Researcher: How can an antibody grip a largely helical surface where leucines lie among acidic and basic side chains? That is the problem posed by this ECF-type sigma factor from Sphingomonadaceae.

The target sequence: MNDSHDPALLERLEDALLRLPRIQRDIFLAVRLDALSYGEIAERTGLTKRQVERLFAKALGNFSRNLRDPLRQRWRRWLR

The starting antibody Fv: VH: QVQLVQSGAEVKKPGASVKVSCKASGYIFIFYYMHWVRQAPGQGLEWMGRIDPEDGETKYAPRLQDRVTMTRDTSTSTVYMELSSLRSEDTAVYYCARGLEYVPDLYWGQGTTVTVSS VL: DVVMTQSPLSLPVTLGQPASISCKSSQSLVNSNGQTDLHWFQQRPGQSPRRLIYKVSNRASGVPDRFSGSGSGTDFTLKISRVEAEDVGVYYCMQNFQLPWTFGQGTRLEIK

A model of the two together, with the target as the first chain:
């Protein structure tokens, strides 16, 4: 279900990710784009697997919230 | 698939400048740092610096900071490294490599040979 | 700058025999989280470098278990338990504890 040809959707996804704390975004990208396991991320970062899982869960929650708030998303981009 | 495709080989005279490009695809360009590392013939690897493509912020190796400039073009997902006042010791293969800040997992380009000859 | 010193710089090895490469840093590489920012890269002839070992002892994806890393603080070792022909290349240690990132001089591994 990836509509990569819709520029407005891509912009919304990018903005939602930009609003994540850097460590959460890095873990999100490592899992979703780079397909690293939680164990692999833990080994590379020096975090425990539990810490990685918690950060990824937090990233998902924040990402979902950022997607649901298009006025907040649009306002933050405009102010940047 | 992640790809970093660098511009072709360059031959330059001392005192000139060189600008090497690195075009990224297969990932979200603005979320990964881009590093530049060079390797002179018969020598080891030297980190030159990195750029954050999101805002263009750079960090340069102190040895090179007066001569190196890194820029990016988000519309083409391309990073550029320019090295000025070239000397023969700048003859090297120049690599771009992308990575995250907190997950240190670099992906390297194919390299660009720059030859500085008198 | 953190100076990374490798030894030996040239390492001829007989196929099937072990190899050992030393790397010393001019200062501790242990960060505030207790992790050690020392990594090993392999560069096969004509190829770009690739990460072999990260954070002292963790093998990167796809790296055979005959490669192992160890060490602490300022003294680190890369070992290959049984050298194979595909292991020919140059091996670098690298620190990303602080900027600028610095590499060792490289160890050229060759088959006798």

Modeller: All structures and outcomes here are computed predictions, and none comes from an experiment. H: and L: mark the antibody's heavy and light chains, and target residues have no prefix. Numbering runs sequentially along each chain.

Researcher: What does H:p.Ile28Phe do in CDR-H1?

Modeller: It is expected to enhance affinity and becomes the running best. Isoleucine only grazes Glu14, Leu17, Leu29 and Leu33, whereas phenylalanine rests against Glu14, Leu17 and Leu33. The ring's reach into this mostly nonpolar patch probably outweighs H:Ile30 losing touch with Leu18.

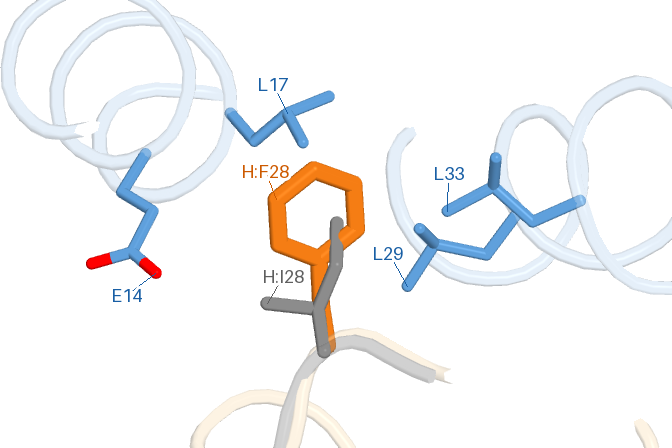
H:p.Ile28Phe, with the old side chain gray, the new one orange, and target residues Glu14, Leu17, Leu29 and Leu33 blue. Only one of the repeated predictions is pictured each time, with dashes for its possible hydrogen bonds; a bond that most other predictions lack is treated as absent in the text.

Researcher: And H:p.Val103Ile, in CDR-H3?

Modeller: This design comes out ahead in the prediction, so the change is carried forward. Valine meets Asp26, Ala30 and Arg44; isoleucine meets Ile41 and Arg44. The extra carbon may allow a closer hydrophobic fit.

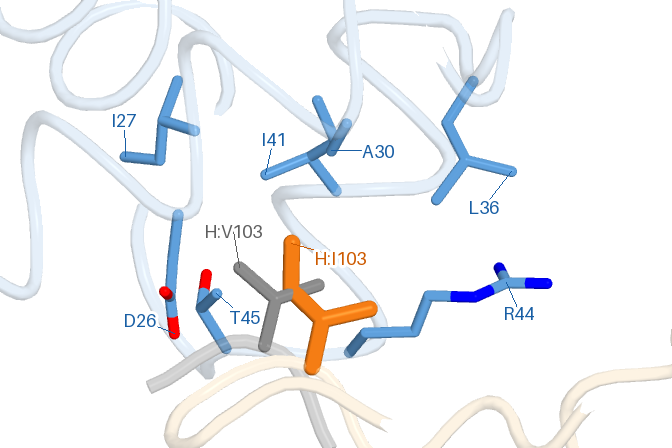
H:p.Val103Ile among Asp26, Ala30, Ile41 and Arg44.

Researcher: What about H:p.Asp105Gln, in the same loop?

Modeller: It is expected to reduce affinity and is dropped. Aspartate forms a salt bridge with Arg44. Glutamine offers a hydrogen bond instead and touches Leu36, while H:Ile103 gains Ile27, but these apparently cannot replace the charge pairing.

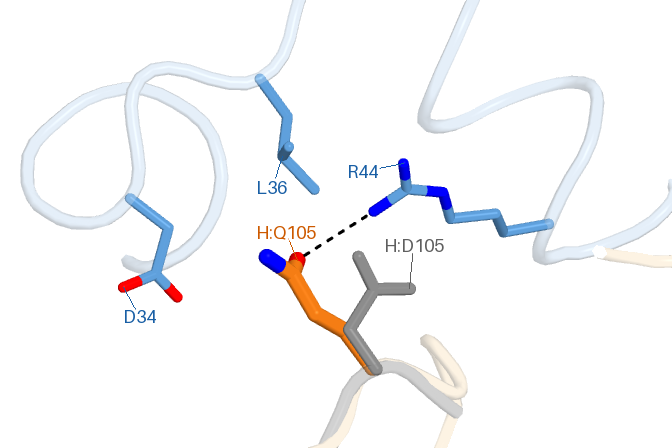
H:p.Asp105Gln with Asp34, Leu36 and Arg44.

Researcher: How does H:p.Tyr27Arg fare in CDR-H1?

Modeller: Predicted affinity is about the same, so the running best stands. Tyrosine has no stable contact here, and arginine merely brushes Leu33. Contacts shift elsewhere, including light-chain hydrogen bonds, without net benefit.

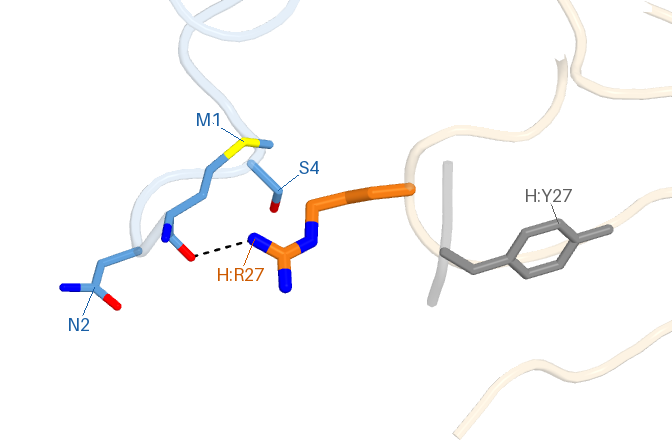
H:p.Tyr27Arg with Met1, Asn2 and Ser4.

Researcher: What happens with an aromatic ring in CDR-H3, H:p.Ile103Tyr?

Modeller: The design comes out far behind in the prediction, and isoleucine stays. Isoleucine lies against Ile41 and Arg44, but with tyrosine no reliable binding arrangement emerges. The ring may be too bulky, though there are no trustworthy contacts to confirm that.

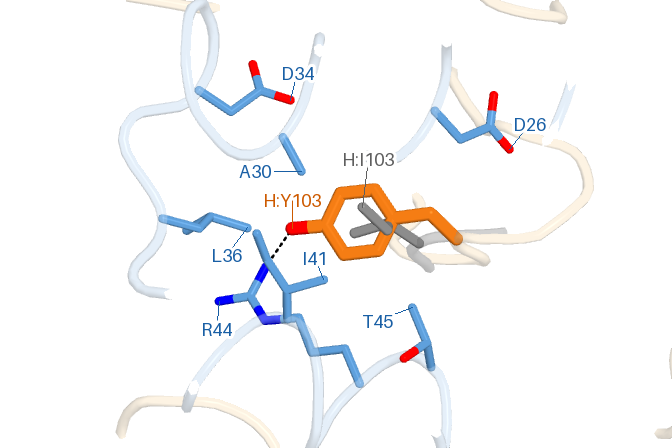
H:p.Ile103Tyr amid Asp26, Ala30, Ile41 and Arg44.

Researcher: And H:p.Phe28Val, back in CDR-H1?

Modeller: That is expected to reduce affinity, so phenylalanine remains. In the running best, the ring spans Met1, Leu10, Glu14, Leu17 and Leu33, of which valine keeps only Leu33. With isoleucine also trailing phenylalanine, reach seems to matter here.

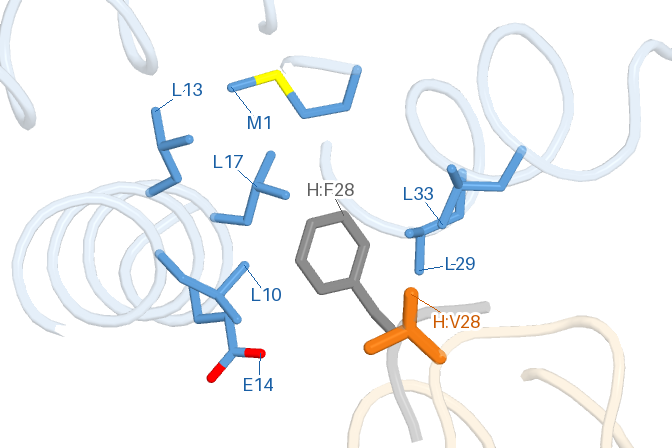
H:p.Phe28Val facing Met1, Leu10, Glu14, Leu17 and Leu33.

Researcher: What does L:p.Asn58Ser do in CDR-L2?

Modeller: It comes out level in the prediction and is not adopted. Both small polar side chains sit against Glu43, and nearby L:Lys55 trades its contacts with Arg44 for packing against Thr45.

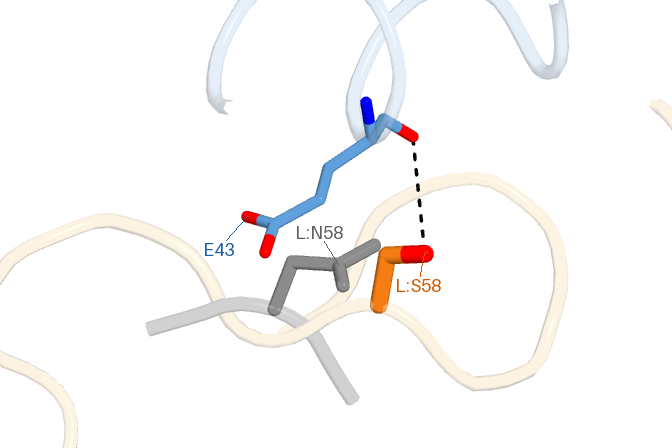
L:p.Asn58Ser beside Glu43.

Researcher: And the framework change L:p.Tyr54Glu?

Modeller: The prediction puts it behind, and tyrosine is retained. Either residue leans on Arg44, so the contacts do not explain the difference. Glutamate shows no salt bridge despite its opposite charge, and a broad ring may simply cover arginine better.

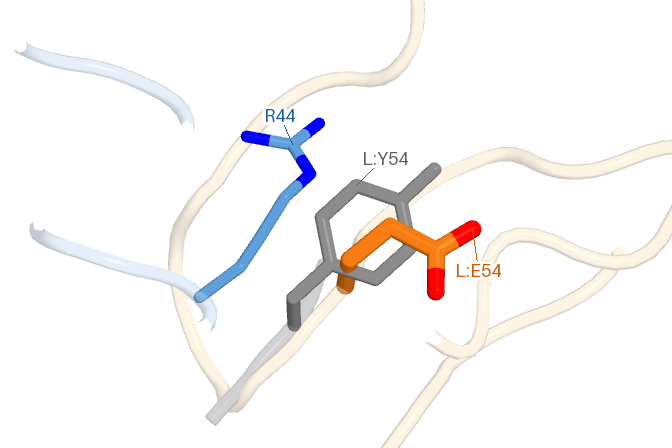
L:p.Tyr54Glu next to Arg44.

Researcher: What about H:p.Glu54Phe, in CDR-H2?

Modeller: Reduced affinity is expected, so glutamate stays. Both side chains touch Leu18, and phenylalanine finds no further partner. The cause is unclear, but a neighbouring leucine evidently does not guarantee that a hydrophobic replacement helps.

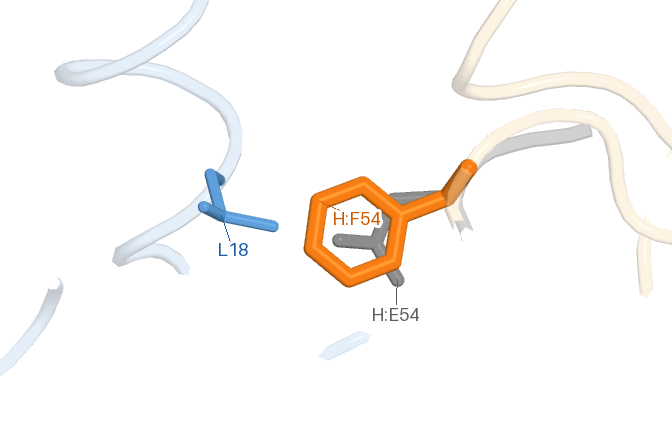
H:p.Glu54Phe alongside Leu18.

Researcher: How does H:p.Phe31Leu turn out in CDR-H1?

Modeller: It is expected to enhance affinity and joins the running best. Leucine keeps the ring's contacts with Leu17, Leu18 and Leu29, gives up Glu14 and Arg25, and adds a hydrogen bond from its backbone to Arg22. A smaller hydrophobe may let the loop settle better. Farther away, L:Ser61 gains a hydrogen bond to Glu40, while L:Lys55 loses its bond to the Arg44 backbone.

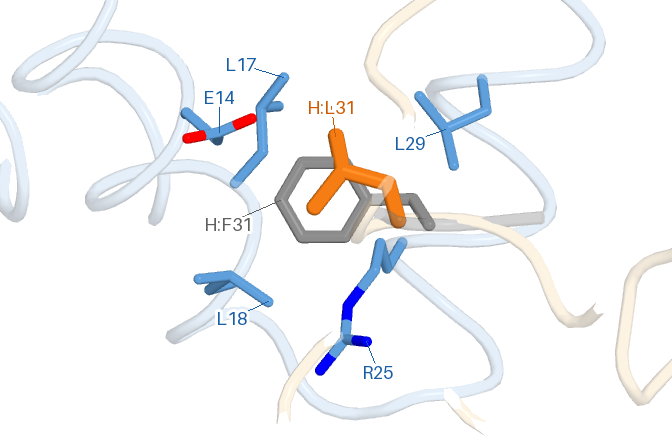
H:p.Phe31Leu among Glu14, Leu17, Leu18, Arg25 and Leu29.

Researcher: What does H:p.Tyr27Arg do on this background?

Modeller: Here it comes out behind in the prediction and is discarded. Tyrosine skims Met1, whereas arginine lies against Leu10. H:Phe28 gains Leu13, but H:Ile30 loses Leu18. Since the same change is neutral on the earlier background, its effect seems to depend on the rest of the loop.

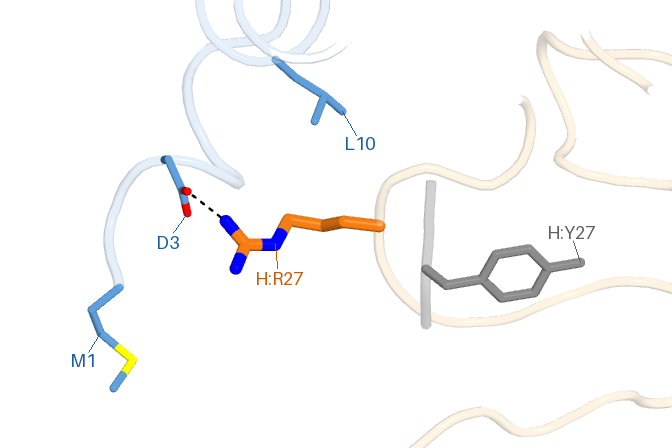
H:p.Tyr27Arg with Met1, Asp3 and Leu10.

Researcher: And L:p.Asn58His, in CDR-L2?

Modeller: Expected affinity is essentially unchanged, and asparagine stays. Histidine touches Glu43 just as asparagine and serine do, suggesting a tolerant position.

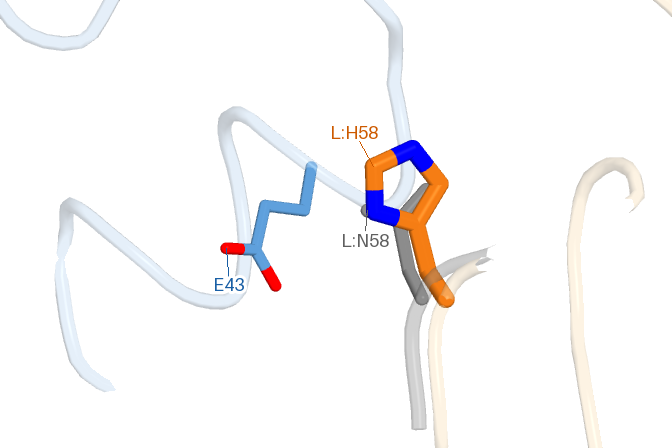
L:p.Asn58His beside Glu43.

Researcher: What follows from H:p.Tyr33Asn, in CDR-H1?

Modeller: This change is expected to reduce affinity and is left out. Tyrosine's packing against Arg22 gives way to a hydrogen bond, and the H:Leu31 backbone loses its own bond to that arginine. The ring may help hold Arg22 in place.

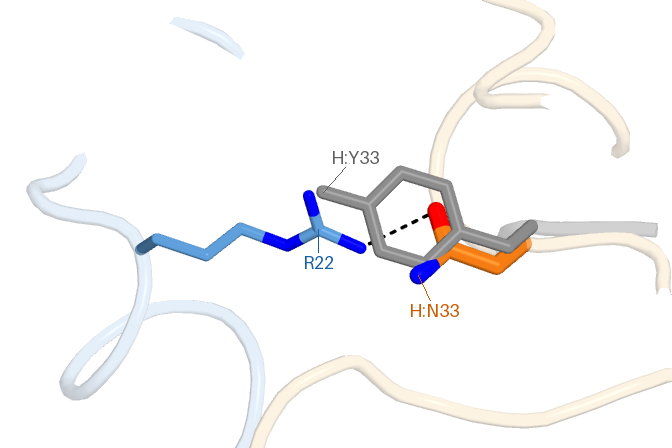
H:p.Tyr33Asn next to Arg22.

Researcher: And next door, H:p.Tyr32Lys?

Modeller: It falls far behind in the prediction, leaving the running best intact. Tyrosine contacts Leu29 and hydrogen-bonds to Asp34, while the lysine design cannot be placed on the target with confidence. A charge beside Leu29 may be costly even with Asp34 nearby, but that is conjecture.

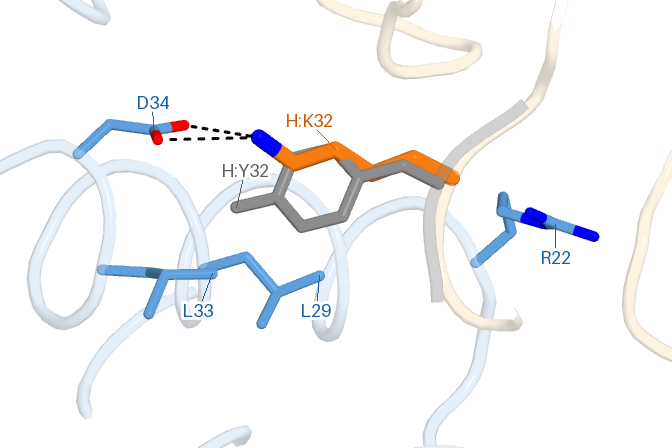
H:p.Tyr32Lys with Arg22, Leu29, Leu33 and Asp34.

Researcher: How about H:p.Ile30Arg, in the same loop?

Modeller: The prediction is roughly a tie, so isoleucine remains. Arginine preserves the packing against Glu14 and Leu18, adding salt bridges to Glu14 and Asp15 and a backbone hydrogen bond to Glu14. Elsewhere, L:Ser61 loses its bond to Glu40. The cost of stripping water from the charges may cancel the new attraction.

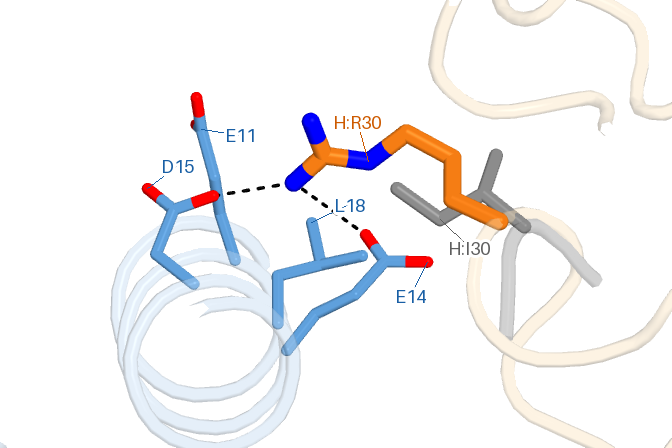
H:p.Ile30Arg facing Glu11, Glu14, Asp15 and Leu18.

Researcher: And H:p.Tyr32Ile?

Modeller: It comes out about even in the prediction and is not kept. Isoleucine holds on to Leu29 but loses Asp34, and neighbouring residues rearrange their contacts. Taken with the lysine result, this suggests that nonpolar contact matters more here than the hydrogen bond.

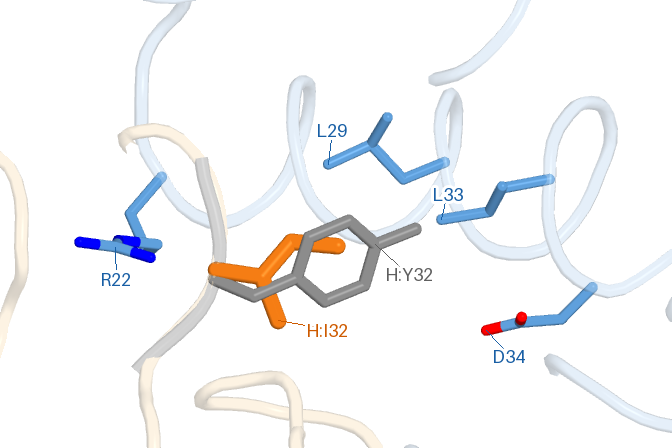
H:p.Tyr32Ile with Arg22, Leu29, Leu33 and Asp34.

Researcher: Which design is best overall?

Modeller: The one carrying H:p.Ile28Phe + H:p.Phe31Leu + H:p.Val103Ile. It comes out far ahead of the start in the prediction, with a confidently modelled interface.

Its sequence: VH: QVQLVQSGAEVKKPGASVKVSCKASGYFFILYYMHWVRQAPGQGLEWMGRIDPEDGETKYAPRLQDRVTMTRDTSTSTVYMELSSLRSEDTAVYYCARGLEYIPDLYWGQGTTVTVSS VL: DVVMTQSPLSLPVTLGQPASISCKSSQSLVNSNGQTDLHWFQQRPGQSPRRLIYKVSNRASGVPDRFSGSGSGTDFTLKISRVEAEDVGVYYCMQNFQLPWTFGQGTRLEIK

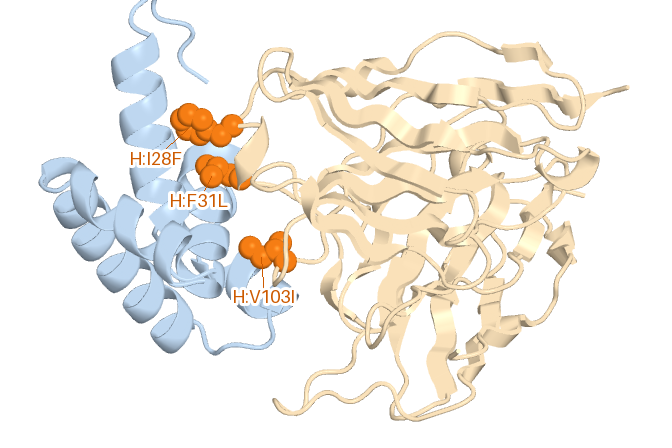
The whole final complex, with the target pale blue, the antibody pale orange, and the side chains that differ from the start as orange spheres.

Researcher: So what does this target want from a binder?

Modeller: The predictions favor well-sized hydrophobes over Leu17, Leu18, Leu29 and Leu33: phenylalanine at H:28, leucine at H:31, and tyrosine or isoleucine at H:32. Around Arg44 they favor isoleucine at H:103, the negative charge of H:Asp105 and tyrosine at L:54, while Arg22 is suited by the ring of H:Tyr33. The modelled interface also includes a salt bridge from H:Arg98 to Asp34 and backbone hydrogen bonds from H:Glu101 and H:Tyr102 to Asp26, although no change tests them.

They disfavor tyrosine at H:103 and lysine at H:32 most strongly, and also valine at H:28, phenylalanine at H:54 and, alongside H:Leu31, arginine at H:27. L:58 accepts different polar residues, and extra salt bridges from H:30 bring no clear benefit. The predicted gains come from adjusting the size and shape of nonpolar side chains while the existing charge pairs stay in place.